Mutating a minibinder against the ATP synthase epsilon chain

The starting design was a helical minibinder of 65 residues, set against the ATP synthase epsilon chain. Every structure and binding outcome here was computed, and none was measured.

Target sequence: MTTCPRRPSTWSAPSTKPSKRPRRWPPRRPSGRRRVTDNAVQFELVSPEKLLLSEDVEMVVVPGAEGDFGCLPGHAPMISTVRPGVIHVFEGGSVKTRIFVAGGFAEVTTSRCTVLAEEAVPLDEIDRTSVEKDLQDANEDIRDAGGNEVQLALAEARVATARAKLAAIDNLVYQ

Starting binder: DKKERRKYRQVWRLFQADVFLIKTNIDDKEERKRKIREAYEKYDKDVPDKYKDRLYEAYEIVVNR

Predicted structure:
């Protein structure tokens, strides 16, 4: 039985934030304990609302612009845009985690895969009804853009994201 | 509330696009770091206070990668 504590939805300044910004350049990263084993890739997934993951995994499959690609130890360095879709995280020979991403880019090295995503949310936490409402709201915003190209582009991106979420949910039912 | 989140997502997209272009167009590691820092400083001005720490964390990851 797993009970997840929930944060109040009104967290506006949970104690230690923003007055503690460094006055200079960000601190240098300390020399870390990241072991790159023969069987692991360090996967980092960064989204605007949360840092979702920073962990060693067996493999990650990413929806790249030119097709899905797998990040394994020893992968040749590359950088690719990420299309809206699902990242699959593998451990123990099977998919452990499915994460929807709304697009972004991935930077891959021989030992690391970093994804900077416009939105990232575990697939099993996506509520279909909420996505359908987001889609409706975004379509209304397209109609309300009134020739504002920036607002139109943002609303169209929200439509694309919502449709990709619904498709991802429908594809998961397969599994 | 939702307005601030939408503004932050807009800023994020611009920062993300700049980082992608910097990393794909600039080979020199130190020049990339400098340009990414300049992009962060440019966009941080437009980030609602609630989200400034989050953009900083993302910046720290991408600049050190």
């Amino acid at each position: 039985m797993t009970t997840c504590p929930r944060r109040p939805s009104t967290w506006s300044a949970p104690s230690t934030k923003p007055s503690k910004r460094p006055r200079r350049w960000p601190p240098r990263r300390p020399s870390g304990r990241r072991r790159v084993t023969d069987n692991a890739v360090q996967f980092e997934l960064v989204s605007p609302e949360k840092l979702l993951l920073s962990e060693d995994v067996e493999m990650v499959v990413v929806p790249g612009a030119e097709g899905d690609f797998g990040c394994l130890p020893g992968h040749a360095p590359m950088i690719s845009t990420v299309r809206p879709g699902v990242i699959h995280v593998f451990e123990g020979g099977s998919v452990k985690t499915r994460i929807f991403v709304a697009g972004g880019f991935a930077e891959v090295t021989t030992s690391r895969c970093t994804v900077l995503a416009e939105e990232a949310v575990p697939l099993d936490e996506i509520d279909r009804t909420s996505v359908e409402k987001d889609l409706q709201d975004a379509n209304e915003d397209i109609r309300d853009a009134g020739g504002n190209e920036v607002q139109l582009a943002l609303a169209e991106a929200r439509v694309a994201t919502a449709r990709a979420k619904l498709a991802a949910i429908d594809n998961l039912v397969y599994q | 509330d939702k307005k601030e989140r939408r503004k932050y997502r807009q800023v994020w997209r611009l920062f993300q696009a700049d980082v992608f272009l910097i990393k794909t167009n600039i080979d020199d590691k130190e020049e990339r770091k400098r340009k990414i820092r300049e992009a962060y400083e440019k966009y941080d001005k437009d980030v609602p206070d609630k989200y400034k720490d989050r953009l900083y964390e993302a910046y720290e990851i991408v600049v050190n990668r």

The binder lay across the target's strands and an adjoining loop, mostly through helix 1. Its Arg5 formed a salt bridge with target Glu49, Tyr8 hydrogen-bonded to the backbone of target Pro48, and Trp12 sat among target Val46, Ser47, Pro48, Leu116 and Ala117. Further along, Gln16, Val19 and Phe20 gathered around target Phe105, while Arg13 and Lys23 paired with target Glu118 and Glu107, respectively. From helix 3, Ile61 rested on target Val46 and Leu51, and Val62 on target Leu116.

All mutations below were in the binder. Each mutant was built on and compared with the incumbent, meaning the best design up to that point.

1. Phe20Leu was predicted to be neutral. The helix 1 phenylalanine had spanned target Ile79, Thr81 and Phe105, whereas leucine reached only Phe105. A smaller hydrophobic side chain apparently sufficed, but it offered no advantage and Phe20 stayed.

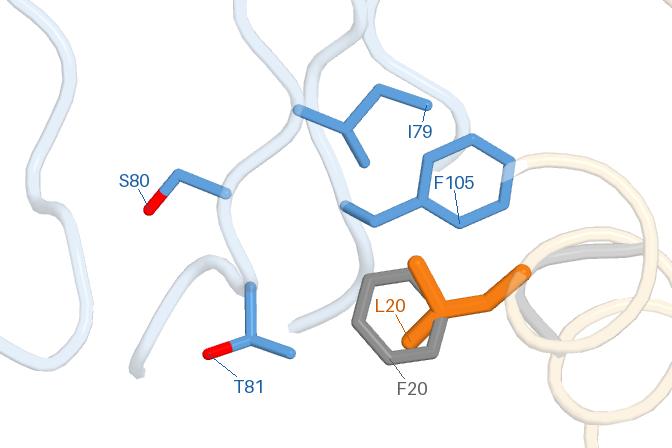
Phe20Leu beside target Ile79, Thr81 and Phe105, with the old side chain in gray, the new one in orange and target residues in blue. These views use one predicted model apiece and draw its polar contacts as dashes; only those that persist from model to model count as bonds in the text.

2. Phe20Val/Tyr59Ile was predicted to diminish binding sharply and was dropped. Valine kept only target Phe105, the binder shifted, and Lys23 left target Ile79, although Gln16 gained a hydrogen bond to the backbone of target Leu116. Leucine had given up the same Phe20 contacts harmlessly, so their loss alone was no explanation. Valine may have been too short or too poor a helix former, or the cost may have come from position 59 in helix 3, which had no stable target contact either way.

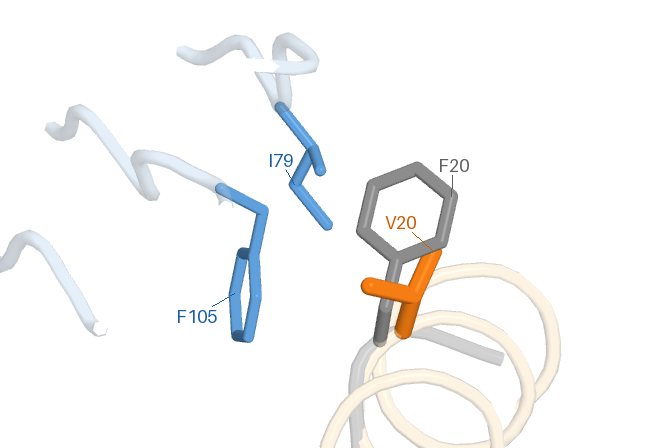
Phe20Val near target Ile79 and Phe105, with the old binder laid onto the new pose.

3. Lys50Arg/Ile61Lys came out behind in the prediction. In helix 3, Lys61 retained isoleucine's contacts with target Val46 and Leu51 and added a salt bridge to target Glu44 as the pose moved. Binder position 50 made no lasting contact with either residue. Placing a charge against a hydrophobic patch may have cost more than the bridge returned, though the mutations were not tested apart. Neither was kept.

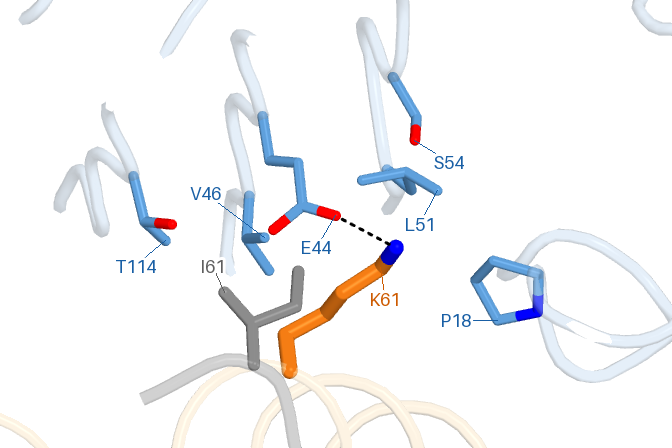
Ile61Lys with target Glu44, Val46 and Leu51 among the surrounding residues.

4. Arg54Ser was predicted to boost binding and became the incumbent. The helix 3 arginine had lain against target Glu49 and Lys50. In an adjusted pose, serine still touched Glu49 and also hydrogen-bonded to its backbone. A short hydroxyl side chain plausibly fitted this loop better, and it removed a positive charge from beside the target's lysine.

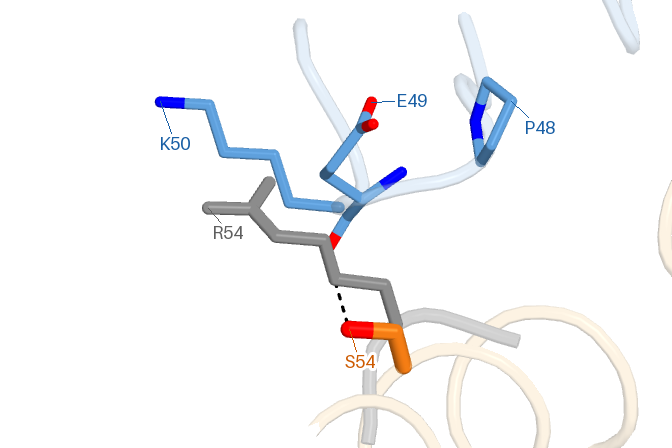
Arg54Ser next to target Pro48, Glu49 and Lys50.

5. Phe20Val/Arg65Leu was expected to hurt badly and was set aside. The terminal Arg65 had bridged to target Glu44 while lying against the like-charged target Arg112. Leucine traded that bridge for packing on target Glu107, Arg112 and Thr114, and Val20 again reached only target Phe105. As the binder moved, Arg9 lost its salt bridge to target Glu49 and Thr24 lost target Ile79. A second large decline with Val20 made it a suspect, without proving it responsible.

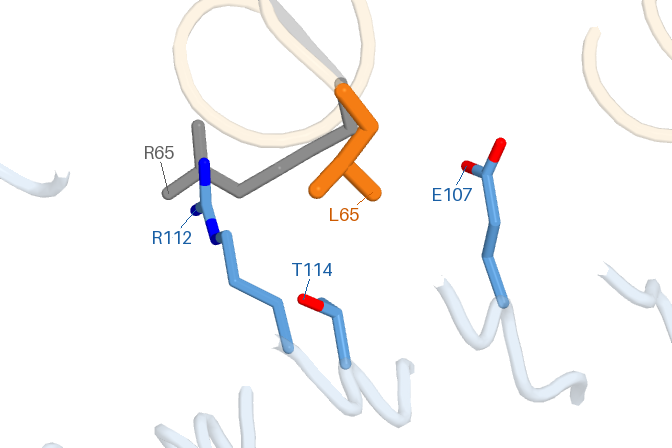
Arg65Leu by target Glu107, Arg112 and Thr114, with the old binder superposed on the new pose.

6. Arg9Asn/Gln16Leu was predicted to be deleterious, so the incumbent stood. In helix 1, Arg9 had packed against target Pro48 and paired with target Glu49, but the short, uncharged asparagine only grazed Pro48. Leu16 kept target Leu116 and exchanged Phe105 for Ala117 and Glu118. In the altered pose, Trp12 also came off target Leu116 and Ser54 stopped packing against target Glu49. Either the missing charge pair or the departure from Phe105 could have mattered.

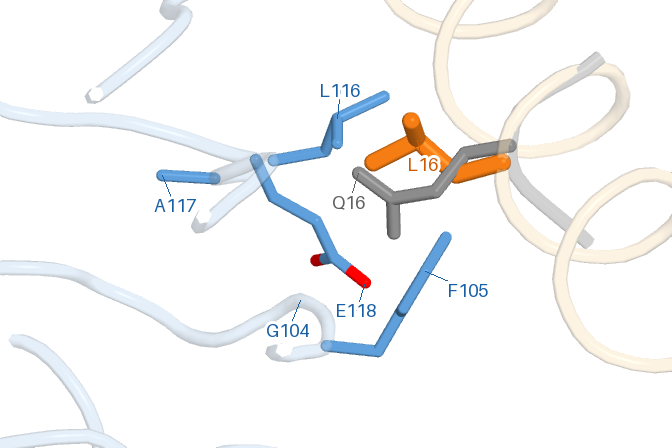
Gln16Leu among target Phe105, Leu116, Ala117 and Glu118.

7. Arg13Lys/Arg37Gly came out ahead in the prediction, and both mutations were carried forward. Lys13 still lay against target Glu118 but lacked arginine's salt bridge, while position 37 in helix 2 had no steady contact before or after. The gains appeared elsewhere: Arg9 hydrogen-bonded to the backbone of target Glu118, and Gln16 to the backbones of target Gly103 and Leu116. Helix 1 may have settled more snugly, but neither mutation could be credited alone.

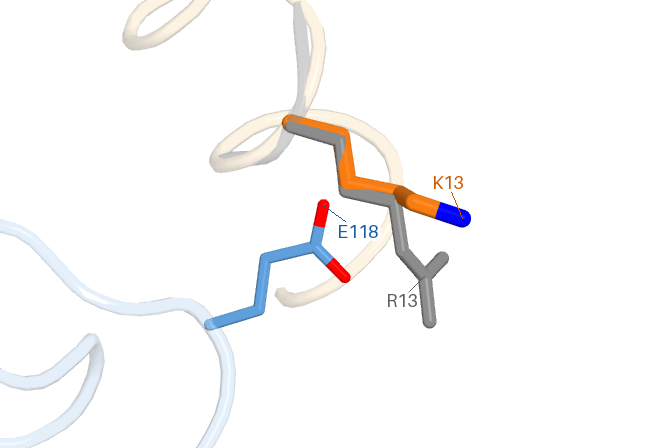
Arg13Lys beside target Glu118, with the old binder laid onto the new pose.

8. Val11Ala/Trp12Tyr fell far behind in the prediction and was not adopted. Compared with tryptophan, Tyr12 kept target Ser47, Pro48 and Glu118, gave up Val46 and Leu116, and gained packing and a backbone hydrogen bond at Ala117. The bonds from Arg9 to target Glu118 and from Gln16 to target Gly103 disappeared. Position 11 made no consistent target contact, so any effect of alanine was presumably indirect, and this mutant alone could not separate the two mutations.

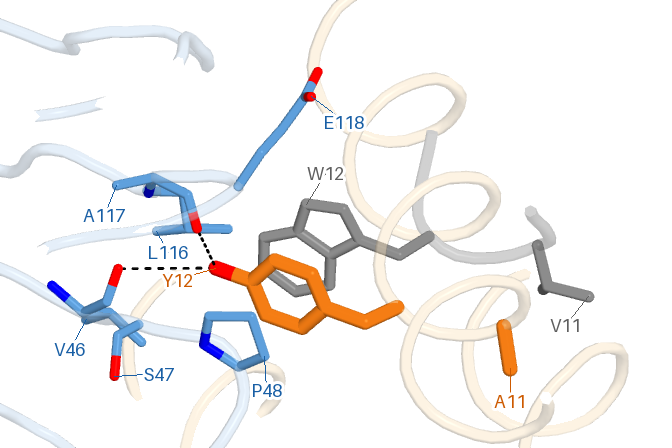
Val11Ala/Trp12Tyr with target Val46, Ser47, Pro48, Leu116, Ala117 and Glu118.

9. Arg9Met/Ala58Leu was predicted to be strongly deleterious and was discarded. Methionine preserved the packing on target Pro48 but could not supply arginine's salt bridge to target Glu49 or its bond to the Glu118 backbone. In helix 3, Ala58 had only brushed target Val46, whereas leucine pressed on target Leu116. The binder shifted, Trp12 left target Val46 and Ser47 for Ala117, and Gln16 lost its bond to target Gly103. Lost polar contacts and crowding by leucine were both plausible causes.

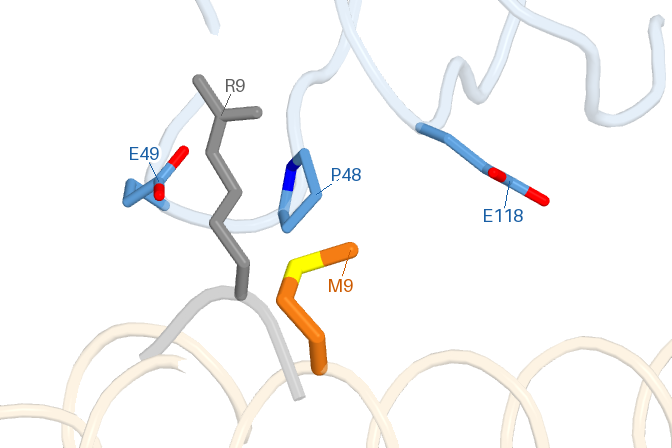
Arg9Met near target Pro48, Glu49 and Glu118.

10. Asp53Ser left predicted binding about the same. The helix 3 aspartate had scarcely reached target Arg21. After a change in pose, serine met target Trp11, and binder Tyr40 and Tyr59 met target Pro5. These added contacts with the target's N-terminal stretch seemed to count for little, and Asp53 remained.

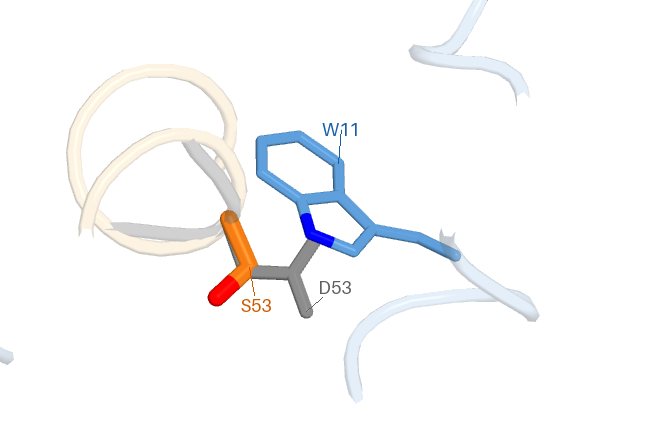
Asp53Ser beside target Trp11, with the old binder overlaid on the new pose.

11. Tyr8Phe/Arg9Lys was expected to hurt considerably, leaving the incumbent in place. Phe8 still packed on target Pro48 but had no hydroxyl to bond to its backbone. Lys9 kept the salt bridge to target Glu49 while losing Pro48 and the Glu118 backbone. With the pose changed, Gln16 lost its backbone bonds and Glu57 lost one to target Leu51. New contacts from Trp12 to target Ala117 and from Gln16 to target Gly104 did not compensate. Keeping a ring and a charge was evidently insufficient, perhaps because the hydrogen bonds held the helix in position.

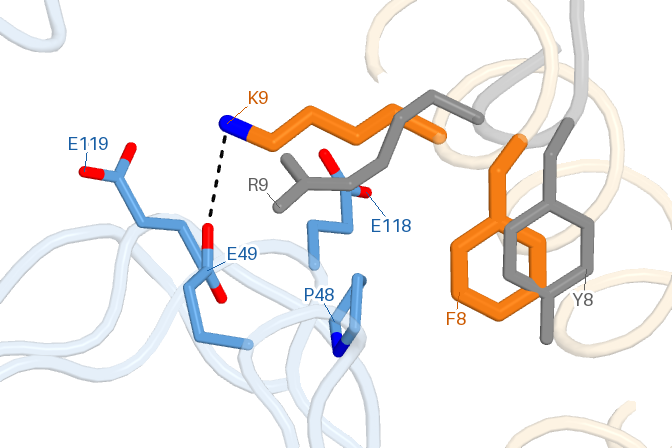
Tyr8Phe/Arg9Lys with target Pro48, Glu49, Glu118 and Glu119.

12. Tyr8Ile/Lys23Pro was predicted to diminish binding severely and was dropped. No reliable pose emerged, so its contacts could not be read. The mutations removed the tyrosine that held target Pro48 and the lysine that lay on target Ile79 and paired with Glu107. Proline, lacking a backbone NH, may also have disrupted helix 1.

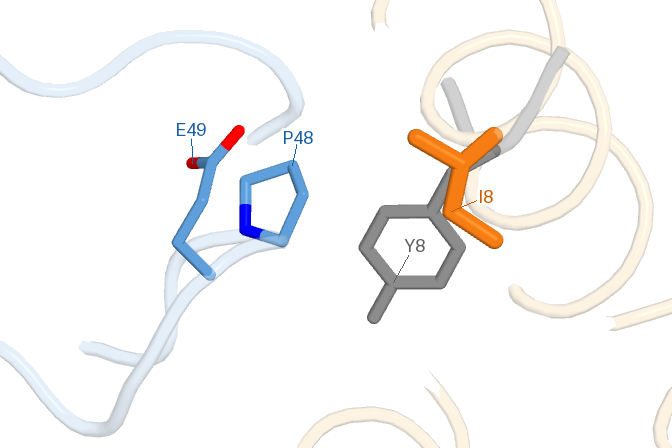
Tyr8Ile near target Pro48 and Glu49, with the mutant placed on the earlier design's pose.

13. Asp53Leu/Ala58Leu came out far behind in the prediction and was not kept. The complex could not be modelled with confidence. The original residues had made only glancing contact, with target Arg21 and Val46 respectively. Since position 53 had tolerated serine and Leu58 had now appeared in two large declines, a shortage of room at 58 was a reasonable but unproven reading.

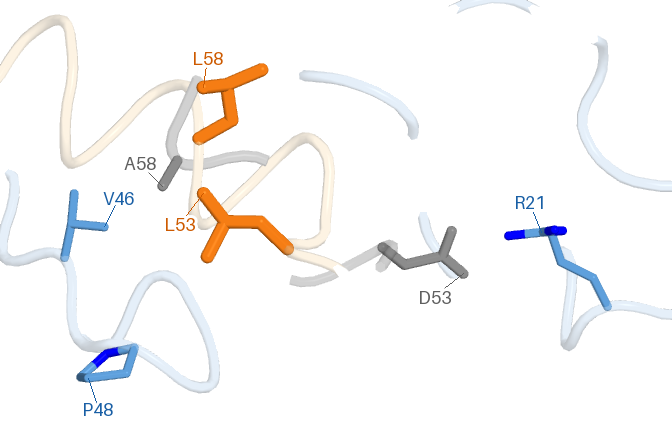
Asp53Leu/Ala58Leu near target Arg21, Val46 and Pro48, with the mutant placed on the earlier design's pose.

14. Trp12Tyr alone was predicted to be neutral, and the incumbent was retained. Of tryptophan's broad footprint, tyrosine kept only target Pro48, adding a hydrogen bond to the backbone of target Ala117. Binder Arg6 came near the like-charged target Arg158. The same Arg9 and Gln16 bonds vanished as in mutant 8, so their loss did not explain that decline. The comparison pointed instead to Val11Ala, at least alongside Tyr12, perhaps through the binder's own packing.

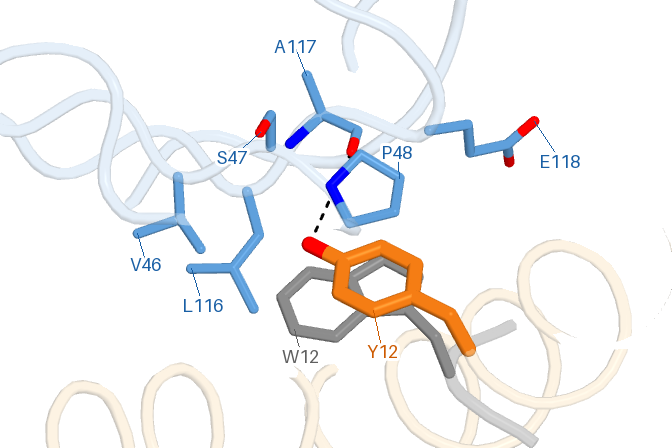
Trp12Tyr amid target Val46, Ser47, Pro48, Leu116, Ala117 and Glu118.

15. Asp49Glu made no real difference to predicted binding and was not carried forward. The pose moved, but neither acid at this helix 3 position engaged the target consistently, as might be expected of a conservative swap away from the interface.

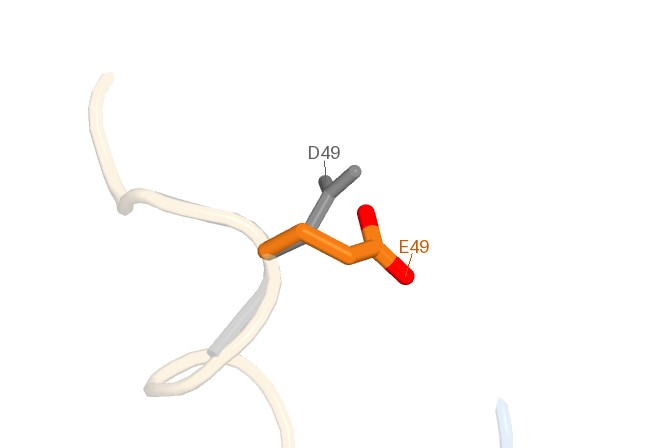
Asp49Glu, with the old binder laid onto the new pose and no target residue close enough to draw.

16. Trp12Gln/Lys33Gln was predicted to be highly deleterious and was rejected. The binder could not be placed with confidence. Lys33 in helix 2 had made no stable target contact, whereas Trp12 had covered the surface from target Val46 and Pro48 across to Leu116 and Glu118. Because tyrosine had been tolerated, losing the aromatic ring seemed the likelier cause, although Lys33Gln was never tested alone.

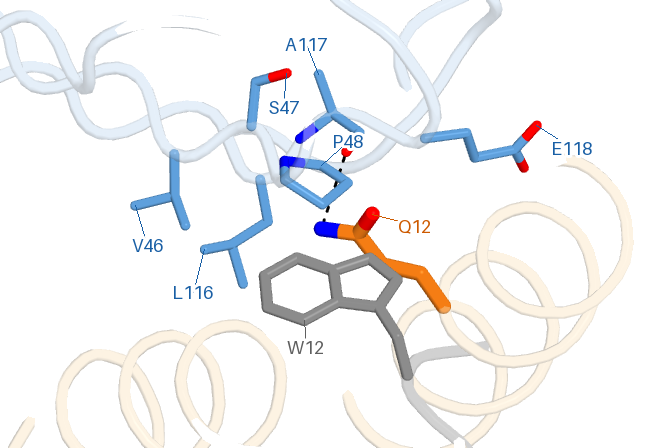
Trp12Gln with target Val46, Ser47, Pro48, Leu116, Ala117 and Glu118.

17. Trp12Tyr/Gln16Val was expected to help and became the incumbent. Tyr12 lay against target Ser47, Pro48, Ala117 and Glu118 and bonded to the Ala117 backbone. Val16 gave up glutamine's backbone hydrogen bonds but kept its packing on target Phe105 and Leu116. The pose shifted, bringing Lys23 onto target Phe105 and Tyr56 onto target Arg6, while Arg9 lost its bond to target Glu118. As Trp12Tyr alone had been neutral, the gain pointed to valine, at least in company with Tyr12. A compact nonpolar side chain probably suited this hydrophobic spot, where the longer leucine of mutant 6 had missed Phe105.

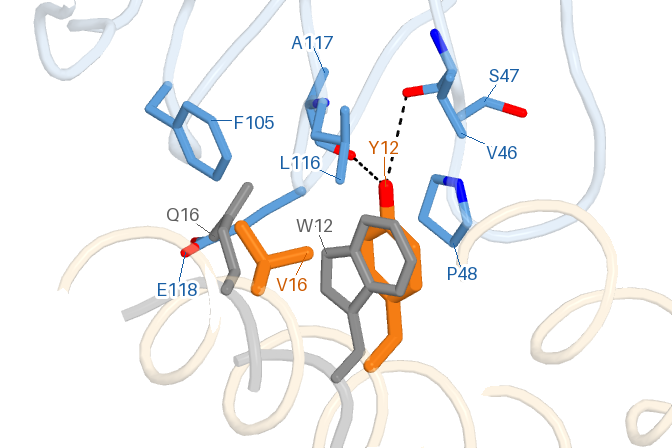
Trp12Tyr/Gln16Val against target Val46, Ser47, Pro48, Phe105, Leu116, Ala117 and Glu118.

Mutant 17 was the best design overall, carrying Trp12Tyr/Arg13Lys/Gln16Val/Arg37Gly/Arg54Ser. It came out far ahead of the start in the prediction, with a confidently modelled interface.

Final binder: DKKERRKYRQVYKLFVADVFLIKTNIDDKEERKRKIGEAYEKYDKDVPDKYKDSLYEAYEIVVNR

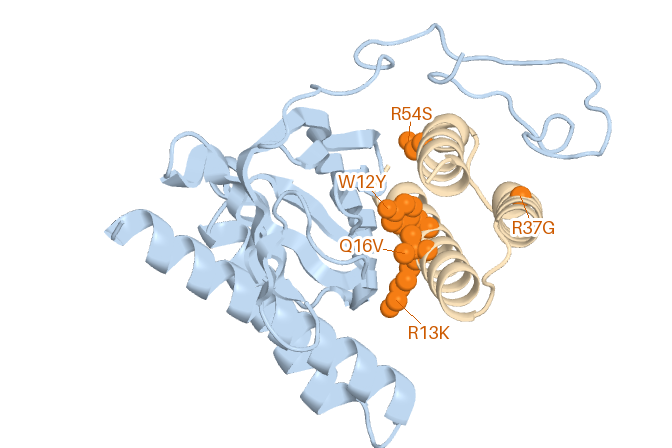
The final complex, with the target in pale blue, the binder in pale orange and the side chains that differ from the start as orange spheres.

For this target, the predictions favored an aromatic residue at binder position 12, over target Pro48 and Ala117, and a compact hydrophobe at 16, against target Phe105 and Leu116, with tyrosine and valine the best pairing tried. Position 20 accepted phenylalanine or leucine beside target Phe105. At the target's Pro48 and Glu49 loop, they favored a small hydrogen-bonding serine at 54 and keeping Tyr8 and Arg9. The best design also retained Lys23 opposite target Glu107, and Ile61 and Val62 on the hydrophobic strand surface.

The predictions argued against alanine at 11, glutamine at 12, valine at 20, proline at 23, leucine at 58 and lysine at 61. These warnings, like the case for Tyr8 and Arg9, rested on double mutants and remained tentative. Added contacts alone were a poor guide: a new salt bridge to target Glu44 and extra packing on the target's N-terminal stretch in mutant 10 came with no predicted gain.